A binder for this LuxR-family two-component transcriptional regulator from Sphingobacteriaceae faces a mixed surface, where greasy side chains lie among charges and loop backbone. Covering nonpolar atoms releases water favorably, but burying a polar group is costly unless it finds a partner.

The target sequence: MIKIILAEDHNIVRNGIKSILDNEADMEVVFEAKNGNEVLSWLAEGNSATLILTDMNMPGLNGLGLIKEMKANMPTVILSMLDHENYVIEAITAGAHGYLLKSINKDELLFGLRHVADGGKYICMELTFKLLDKLSGYSPINEPHKTIIAIELSEREKEVLDLISEGYTNNEIADKLFTSRRTVEGHRQNLIEKTGVKNTPSLIRFALQNGLIK

The starting design, a 66-residue minibinder with two helices joined by a loop: RRRRLVRRLRRYLRRLEKHLRRVERYIERIAGSVDPENLRIMRAVFDFLKENAAFVREFLEREERQ

Folding the sequences together gives this model.
């Protein structure tokens, strides 16, 4: 029996995932958590499981933080909408045993979890080749200052990030970029998701710390 | 369903192992020119994918014996 801790803060999403897993004869969700802190508290009470299936973005201790806290003590698998290879690289280097996209089909999800439960490591097929392309495309000669885990922003996202850092409102940014306020809000949300921060002030702090703005 | 997943995994594994050989040679070729932290990250990712490939291979070999 594969005993799964499921960490996801959105009730409808968590219930849907739980239903898929509990429908399998060899799987059981033994604890549901809304963040990484709840997972750690449950384990600290002497409880045990086979693996942790966690979203990347959660309030409090997020998926990446949970991976770092678990280290090698229990396999942790990310299940996320975030498909940029840098998130996958960060998860791997933090000690994750797997990274799955929420968009994959049920058969691959179940295969990946059984694979990790059996002692393996698994990245869904789509992301595997993004990672290989990233590794083979890295050139220290052409861009010696660029780290391999640099967050890749679109030209539009870079423009929006620069204007956010200068203190402009969504309306002002929309005017300057000849687009709608709704489009600017979309880019702002994408920036938050790509960087894993919780809000705009954290986005600016992250961007300064990682050289995305001056 | 299961047959489709096995077929996808076979195709995936062939491609993955081919790219792993290329990436391994590339990493060793540039290792002297790469910042040590970046090299550590590249090797961690490579090793993860190599382990993934090995376990997929074991799964497919089990499927062939059925």
């Amino acid at each position: 029996m594969i005993k799964i801790i499921l960490a996801e803060d959105h009730n409808i999403v968590r219930n849907g995932i739980k239903s898929i897993l509990d429908n399998e004869a060899d799987m059981e969700v033994v604890f549901e958590a809304k963040n990484g802190n709840e997972v750690l508290s449950w384990l600290a009470e002497g409880n045990s499981a086979t693996l942790i299936l966690t979203d990347m973005n959660m309030p409090g201790l997020n998926g990446l933080g949970l991976i770092k806290e678990m280290k090698a003590n229990m396999p942790t698998v990310i299940l996320s909408m975030l498909d940029h290879e840098n998130y996958v690289i960060e998860a791997i280097t933090a000690g994750a045993h797997g990274y799955l996209l929420k968009s994959i089909n049920k058969d691959e999800l179940l295969f990946g979890l059984r694979h990790v439960a059996d002692g393996g490591k698994y990245i869904c097929m789509e992301l595997t080749f993004k990672l290989l392309d990233k590794l083979s495309g890295y050139s220290p000669i052409n861009e010696p200052h660029k780290t391999i885990i640099a967050i890749e922003l679109s030209e539009r996202e870079k423009e929006v990030l620069d204007l956010i850092s200068e203190g402009y409102t969504n309306n002002e940014i929309a005017d300057k970029l000849f687009t709608s306020r709704r489009t600017v809000e979309g880019h702002r949300q994408n920036l938050i998701e790509k960087t894993g921060v919780k809000n705009t002030p954290s986005l600016i702090r992250f961007a300064l710390q990682n050289g995305l703005i001056k | 369903r299961r047959r489709r997943l096995v077929r996808r995994l076979r195709r995936y594994l062939r491609r993955l192992e081919k790219h792993l050989r290329r990436v391994e040679r590339y990493i060793e070729r540039i290792a002297g020119s790469v910042d040590p932290e970046n090299l550590r990250i590249m090797r961690a990712v490579f090793d993860f994918l190599k382990e993934n490939a090995a376990f997929v291979r074991e799964f497919l070999e089990r499927e062939e014996r059925q």

All structures and binding outcomes here are computed, and none has been measured. Each trial alters the working design, the best one so far. Residues numbered up to 66 are the binder's, and all higher numbers are the target's.

## Trial 1

Problem: Will the target be bound less tightly after Leu20 to Val, Ile30 to Asn and Phe55 to Tyr?

Solution: Yes, less tightly, the prediction says. In the first helix, Val20 loses a faint touch on target Leu132, and Asn30 lets go of Pro140. In the second, Tyr55 keeps His115 but trades Gly119 and Gly120 for Phe111. Lost nonpolar cover may be the cost, and the starting design stays.

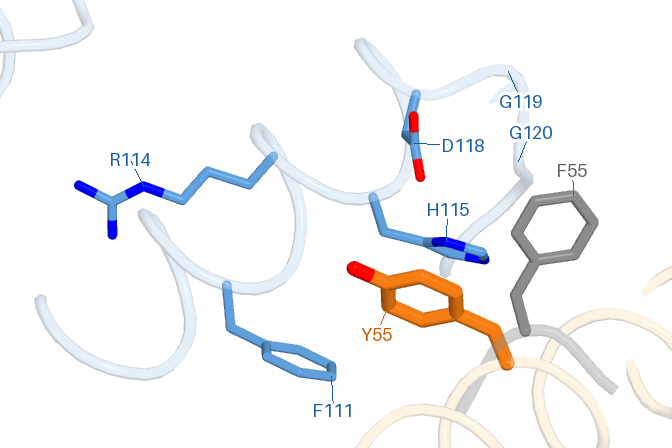
Phe55 to Tyr near target Phe111, His115, Gly119 and Gly120, with the old side chain gray, the new one orange and target residues blue. Here and below, any dashes link polar atoms that lie close in one sampled model; only those that persist from model to model count as bonds in the text.

## Trial 2

Problem: In which direction do Ile41 to Leu, Val45 to Gln and Leu49 to Met push binding?

Solution: Sharply downward, in the model. Val45 sits among target Ile89, Ile92, Leu131 and Leu135, whereas Gln keeps only Ile89 and Leu135. A polar amide probably suits this greasy patch poorly. Leu41 also loses Thr93 and Ile148, though Met49 adds Ile123 and Thr128. None is kept.

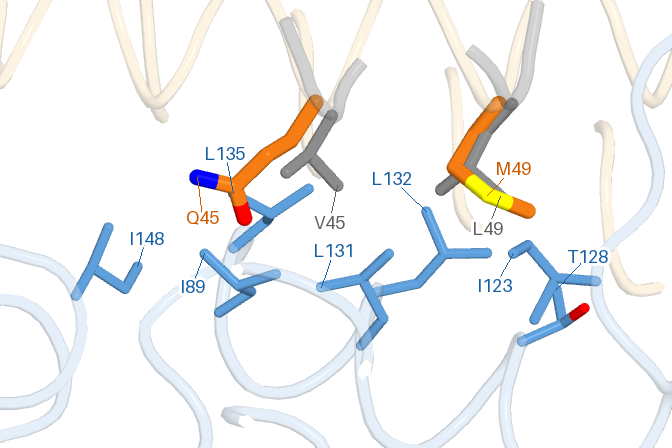
Leu49 to Met and Val45 to Gln, with target Ile89, Leu131, Leu132 and Leu135.

## Trial 3

Problem: Would I regret ordering Arg8 to Tyr, Tyr12 to Phe and Asn52 to Val?

Solution: Not really; predicted binding is about unchanged. Tyr8 replaces a salt bridge to target Glu108 with a hydrogen bond. Phe12 cannot hydrogen-bond to Thr128 but still lies against it, Met125 and Phe129. Val52 touches Lys121 and Tyr122, as Asn did. A tie leaves the working design in place.

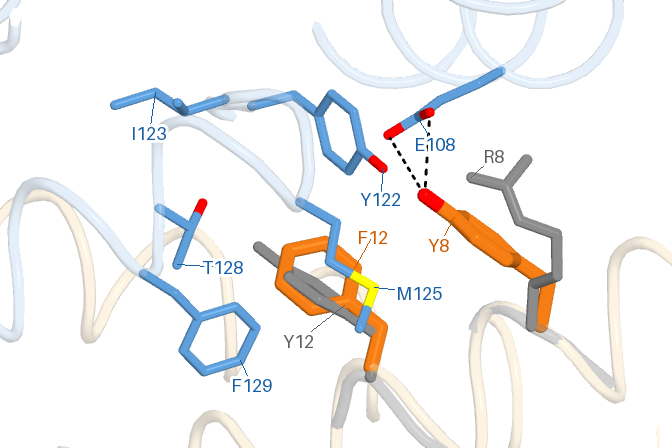
Tyr12 to Phe and Arg8 to Tyr near target Glu108, Met125 and Phe129, with the old binder laid onto the new pose.

## Trial 4

Problem: Do Arg8 to Met, Leu49 to Ile and Asn52 to Met make a stronger or weaker binder?

Solution: Neither; predicted binding is comparable. Uncharged Met8 gives up the salt bridge to target Glu108, while Ile49 adds Thr128 and Met52 reaches Ile123 and Thr128. The extra packing may offset the loss. Nothing carries forward.

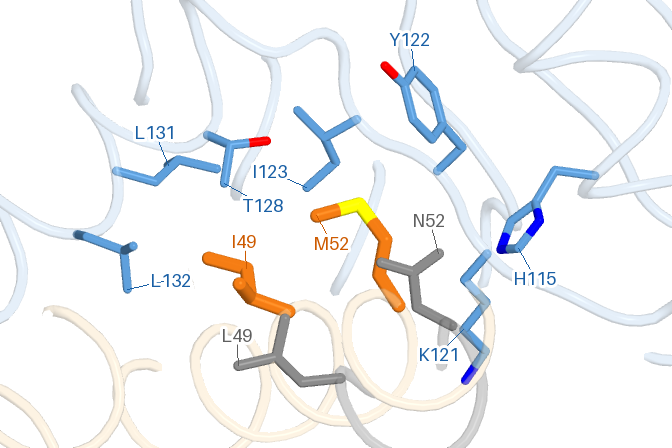
Asn52 to Met and Leu49 to Ile, with target Tyr122, Ile123, Thr128 and Leu131.

## Trial 5

Problem: Is binding lost with Leu5 to Phe, Tyr12 to Phe and Asn38 to Asp?

Solution: No, it is predicted to be preserved. Phe5 spreads from target Phe111 onto Asp107, Glu108 and Met125, while Arg8 loses its salt bridge. Phe12 keeps its neighbors without the hydroxyl. Asp38, early in the second helix, still hydrogen-bonds to Tyr138 but no longer to the Ile148 backbone. The working design stands.

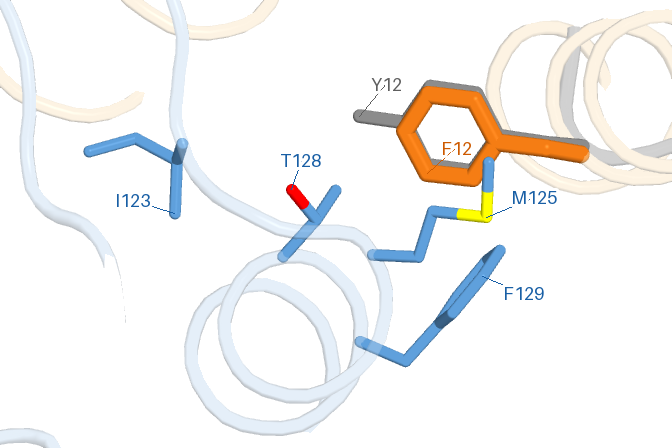
Tyr12 to Phe beside target Met125, Thr128 and Phe129.

## Trial 6

Problem: Do Val34 to Ser, Asn38 to Gln and Ile41 to Tyr weaken binding?

Solution: Yes, according to the model. In the binder's loop, small, polar Ser34 abandons target Tyr138 and Pro140. Gln38 holds the Ile148 backbone but loses its hydrogen bond to Tyr138, and Tyr41 exchanges Ile148 for Ala150. A looser hold around Tyr138 is a plausible cause, and the set is dropped.

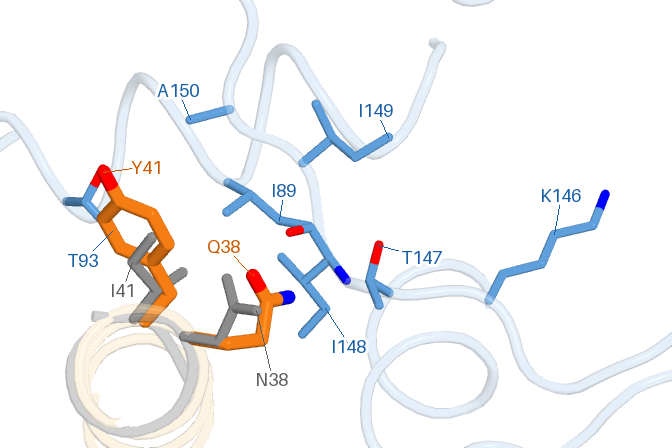
Ile41 to Tyr and Asn38 to Gln, with target Thr93, Ile148 and Ala150.

## Trial 7

Problem: Will the target be held less tightly after Tyr12 to Trp, Arg15 to Lys and Phe55 to Leu?

Solution: Yes, a looser hold is predicted. Trp12 keeps the old contacts and adds a hydrogen bond to the backbone of target Met125, and Lys15 still rests against Phe129. Leu55 loses Gly119. These contacts do little to explain the decline, and the substitutions are discarded.

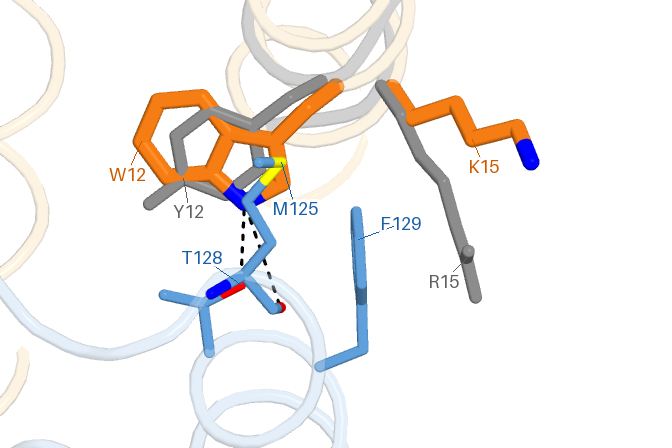
Tyr12 to Trp and Arg15 to Lys near target Met125, Thr128 and Phe129, with the old binder laid onto the new pose.

## Trial 8

Problem: Which way do Val23 to Trp, Asn52 to Asp and Phe55 to Leu move binding?

Solution: Downward, by prediction. Trp23 extends from target Leu135 to Leu132 and Ser136, but its bulk may disturb its neighbors, since Met42 leaves Leu135 and Val45 leaves Ile89. Asp52 loses Lys121 despite their opposite charges, and Leu55 again misses Gly119. None is retained.

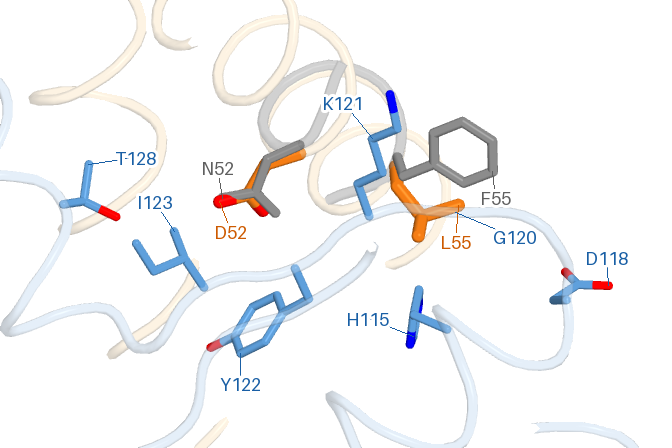
Phe55 to Leu and Asn52 to Asp, with target His115, Gly120, Lys121 and Tyr122.

## Trial 9

Problem: Would I regret ordering Arg8 to Tyr, Tyr12 to Trp and Asn38 to His?

Solution: Probably; modelled binding gets worse. Tyr8 makes no polar link to target Glu108, and His38 only grazes Tyr138 and Ile148, where Asn formed hydrogen bonds. Trp12 preserves the old contacts, though it has now appeared in two weaker designs, so its bulk is also suspect. The working design stays.

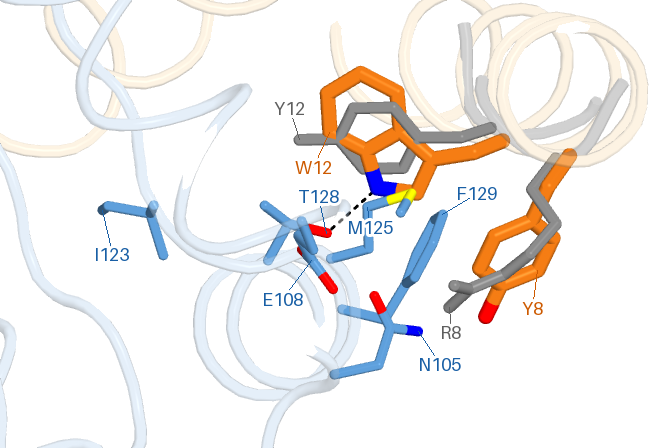
Tyr12 to Trp and Arg8 to Tyr, with target Glu108, Met125, Thr128 and Phe129.

## Trial 10

Problem: Do Ser33 to Lys, Asn52 to Gln and Phe55 to Arg give a stronger or weaker binder?

Solution: Stronger, in the prediction. Arg55 stays against target His115 and, unlike Phe, forms a salt bridge with Asp118 and a hydrogen bond to its backbone. The longer Gln52 hydrogen-bonds to the Ile123 backbone, while Lys33 in the loop merely brushes Pro140 and Ile141. The new polar pairings likely outweigh the lost salt bridge between Glu51 and Lys121. All three substitutions enter the working design.

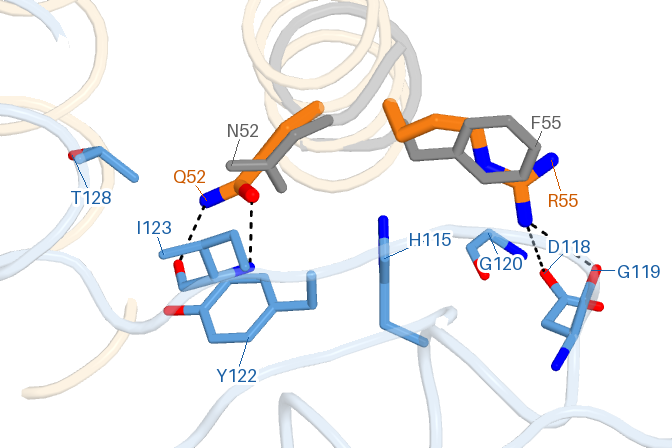
Phe55 to Arg and Asn52 to Gln, with target His115, Asp118, Tyr122 and Ile123.

## Trial 11

Problem: Is binding lost with Arg22 to His, Asn38 to Leu and Arg55 to Val?

Solution: Yes, predicted binding declines. Leu38 still touches target Tyr138 but cannot hydrogen-bond to it or to the backbone of Lys146 and Ile148. Val55 keeps His115 and forfeits Asp118. His22 loses only glancing contacts, so stripping polar links from both ends of the second helix is the likelier cause. The set is dropped.

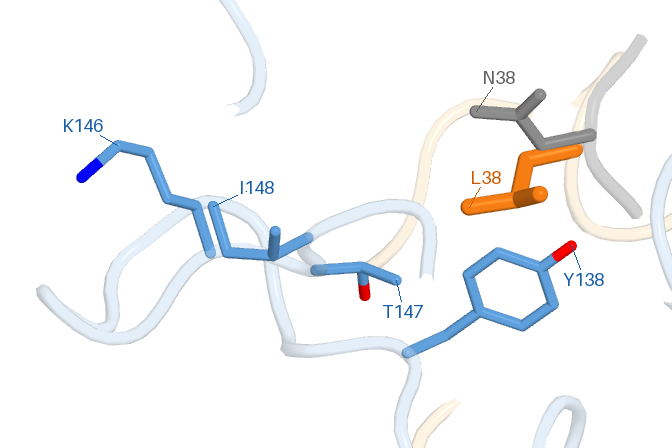
Asn38 to Leu beside target Tyr138, Lys146 and Ile148.

## Trial 12

Problem: Do Arg8 to Lys, Tyr26 to Arg and Phe59 to Leu weaken binding?

Solution: Yes, they are predicted to. Lys8 keeps the charge yet loses target Glu108 and Met125. Arg26 moves a backbone hydrogen bond from Tyr138 to Leu135, and Leu59 still meets Phe111. Leu5 and Leu9 also shed contacts, suggesting that the start of the first helix loosens. None is kept.

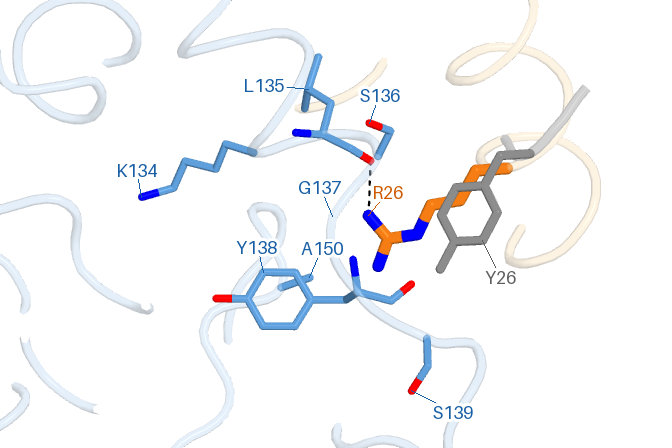
Tyr26 to Arg, with target Leu135, Ser136 and Tyr138.

## Trial 13

Problem: Will the target be bound less tightly after Arg15 to Phe, Tyr26 to Thr and Val34 to Tyr?

Solution: Yes, less tightly in the model. Phe15 adds target Leu132 to Phe129, but short Thr26 loses Ser136 and the Tyr138 backbone, and Tyr34 shifts from Tyr138 toward Ile141. Both move away from Tyr138, which may explain the decline. The working design is unchanged.

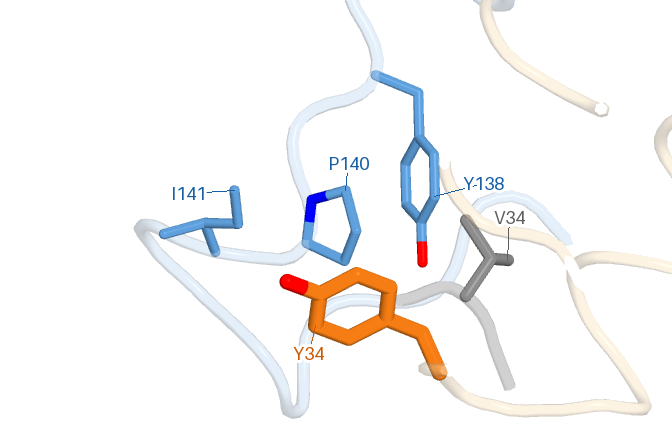
Val34 to Tyr, with target Tyr138, Pro140 and Ile141.

## Trial 14

Problem: In which direction do Tyr12 to Phe, Leu16 to Met and Tyr26 to Phe push binding?

Solution: Upward, the prediction says. Both rings lose hydrogen bonds, but Phe12 keeps its neighbors and Phe26 now lies against target Leu135 and Tyr138 as well as Ser136. Flexible Met16 settles onto Thr128, which Leu only skimmed. Elsewhere, Glu51 regains its salt bridge and Asn38 loses the Ile148 backbone. Closer packing along the first helix may be responsible, though no single substitution can be credited. All three join the working design.

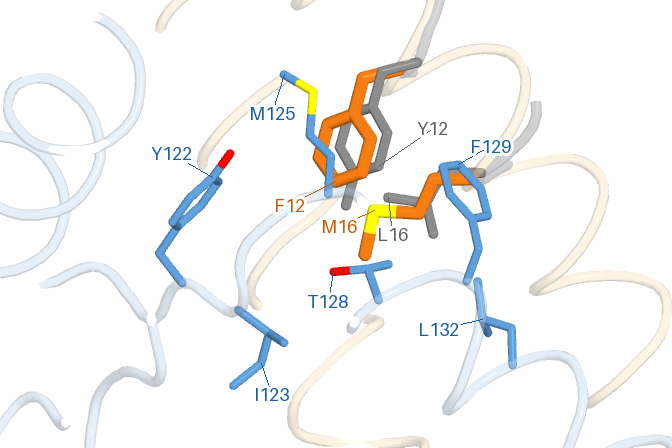
Tyr12 to Phe and Leu16 to Met, with target Met125, Thr128, Phe129 and Leu132.

## Trial 15

Problem: Would I regret ordering Met42 to Ile, Val45 to Phe and Gln52 to Met?

Solution: Probably; predicted binding gets far worse. Ile42 leaves target Leu135 and Tyr138 for Ile149. Phe45 loses Ile89 despite being larger, hinting that this patch demands the right size as well as nonpolar character. Met52 gives up the hydrogen bond to the Ile123 backbone. Nothing carries forward.

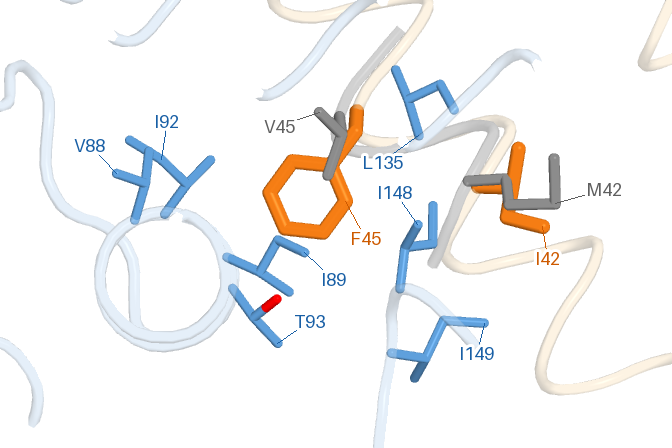
Val45 to Phe and Met42 to Ile, with target Ile89, Ile92, Leu135 and Ile149.

## Trial 16

Problem: Do Arg2 to Ser, Ala44 to Glu and Gln52 to Met make a stronger or weaker binder?

Solution: Neither; modelled binding is comparable. Position 2 has no lasting target contact either way, and Glu44 reaches target Thr93. Met52 again swaps its hydrogen bond for packing against Ile123. That it is tolerated here points to positions 42 and 45 for the previous drop. The working design stands.

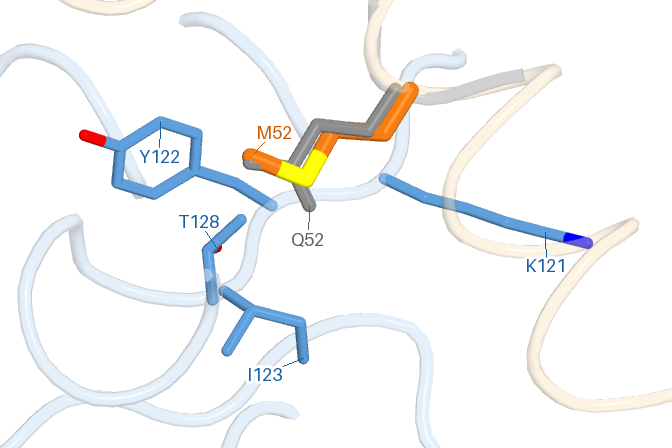
Gln52 to Met beside target Lys121, Tyr122 and Ile123.

## Trial 17

Problem: Is binding lost with Phe26 to Ser, Asn38 to Met and Glu51 to Trp?

Solution: No, it is expected to hold about level. Ser26 gives up nearly all the ring's contacts, Met38 touches target Tyr138 without a hydrogen bond, and Trp51 leans on Lys121 without a salt bridge. The contacts do not explain why these losses cost so little. The substitutions are not adopted.

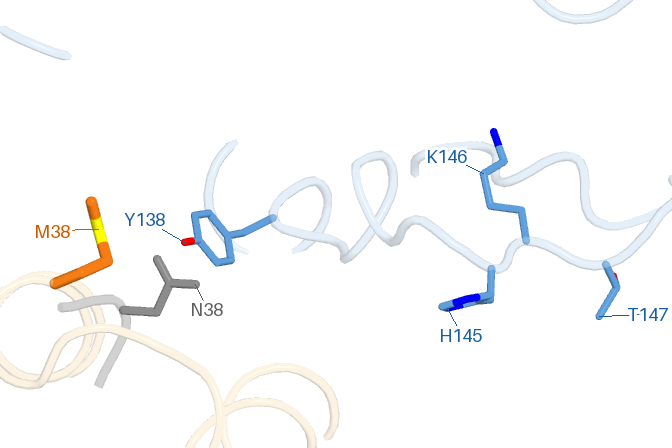
Asn38 to Met near target Tyr138, His145 and Lys146.

## Trial 18

Problem: Do Arg22 to Lys, Asp35 to Ser and Asn38 to Asp weaken binding?

Solution: No, predicted binding looks unaffected. Positions 22 and 35 have little or no target contact before or after, and Asp38 preserves the hydrogen bond to target Tyr138. Arg8 loses its salt bridge with no evident penalty. The working design stays.

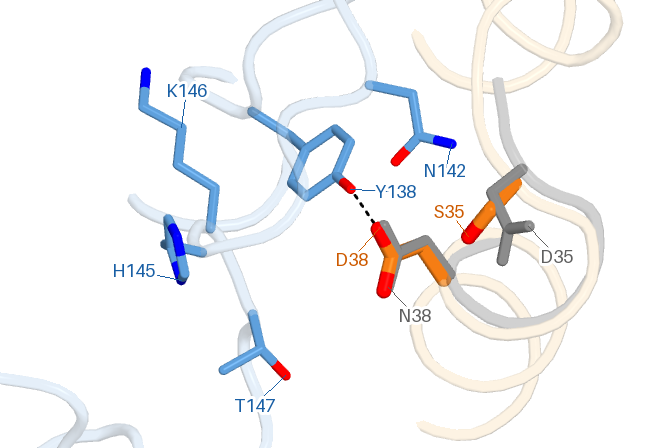
Asn38 to Asp and Asp35 to Ser, with target Tyr138, Asn142 and His145.

## What the predictions favor

The best design comes from trial 14 and is predicted to bind better than the start, with a confidently modelled interface. It carries Phe12, Met16, Phe26, Lys33, Gln52 and Arg55.

Its sequence: RRRRLVRRLRRFLRRMEKHLRRVERFIERIAGKVDPENLRIMRAVFDFLKEQAARVREFLEREERQ

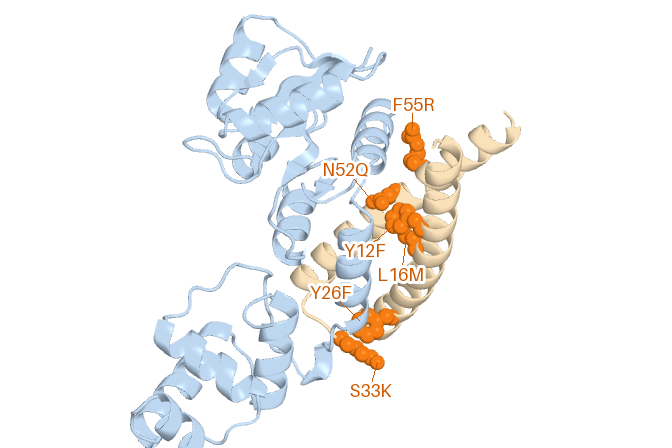
The whole final complex, with the target pale blue, the binder pale orange and side chains that differ from the start as orange spheres.

Because substitutions come in groups, the preference at any one position is an inference. At the center, the predictions favor nonpolar side chains that fit: Val45 among target Ile89, Ile92, Leu131 and Leu135, flanked by Met42, Phe48 and Leu49. Both of the largest predicted losses include a change at position 45, one polar and one bulky.

Along the first helix, they favor Phe12, Met16 and Phe26 over the target stretch from Met125 to Tyr138, although a design with Ser26 ties. At the edges, they favor Arg55 pairing with target Asp118, and Gln or Met at position 52 reaching Ile123. Position 38 accepts Asn or Asp near Tyr138, and Met in one design, while the Arg8 salt bridge appears dispensable.

The predictions argue against Trp at position 12, against replacing Val34 or Ile41 with the side chains tried, and against giving up Arg55 for a nonpolar residue. Above all, they favor keeping position 45 small and nonpolar.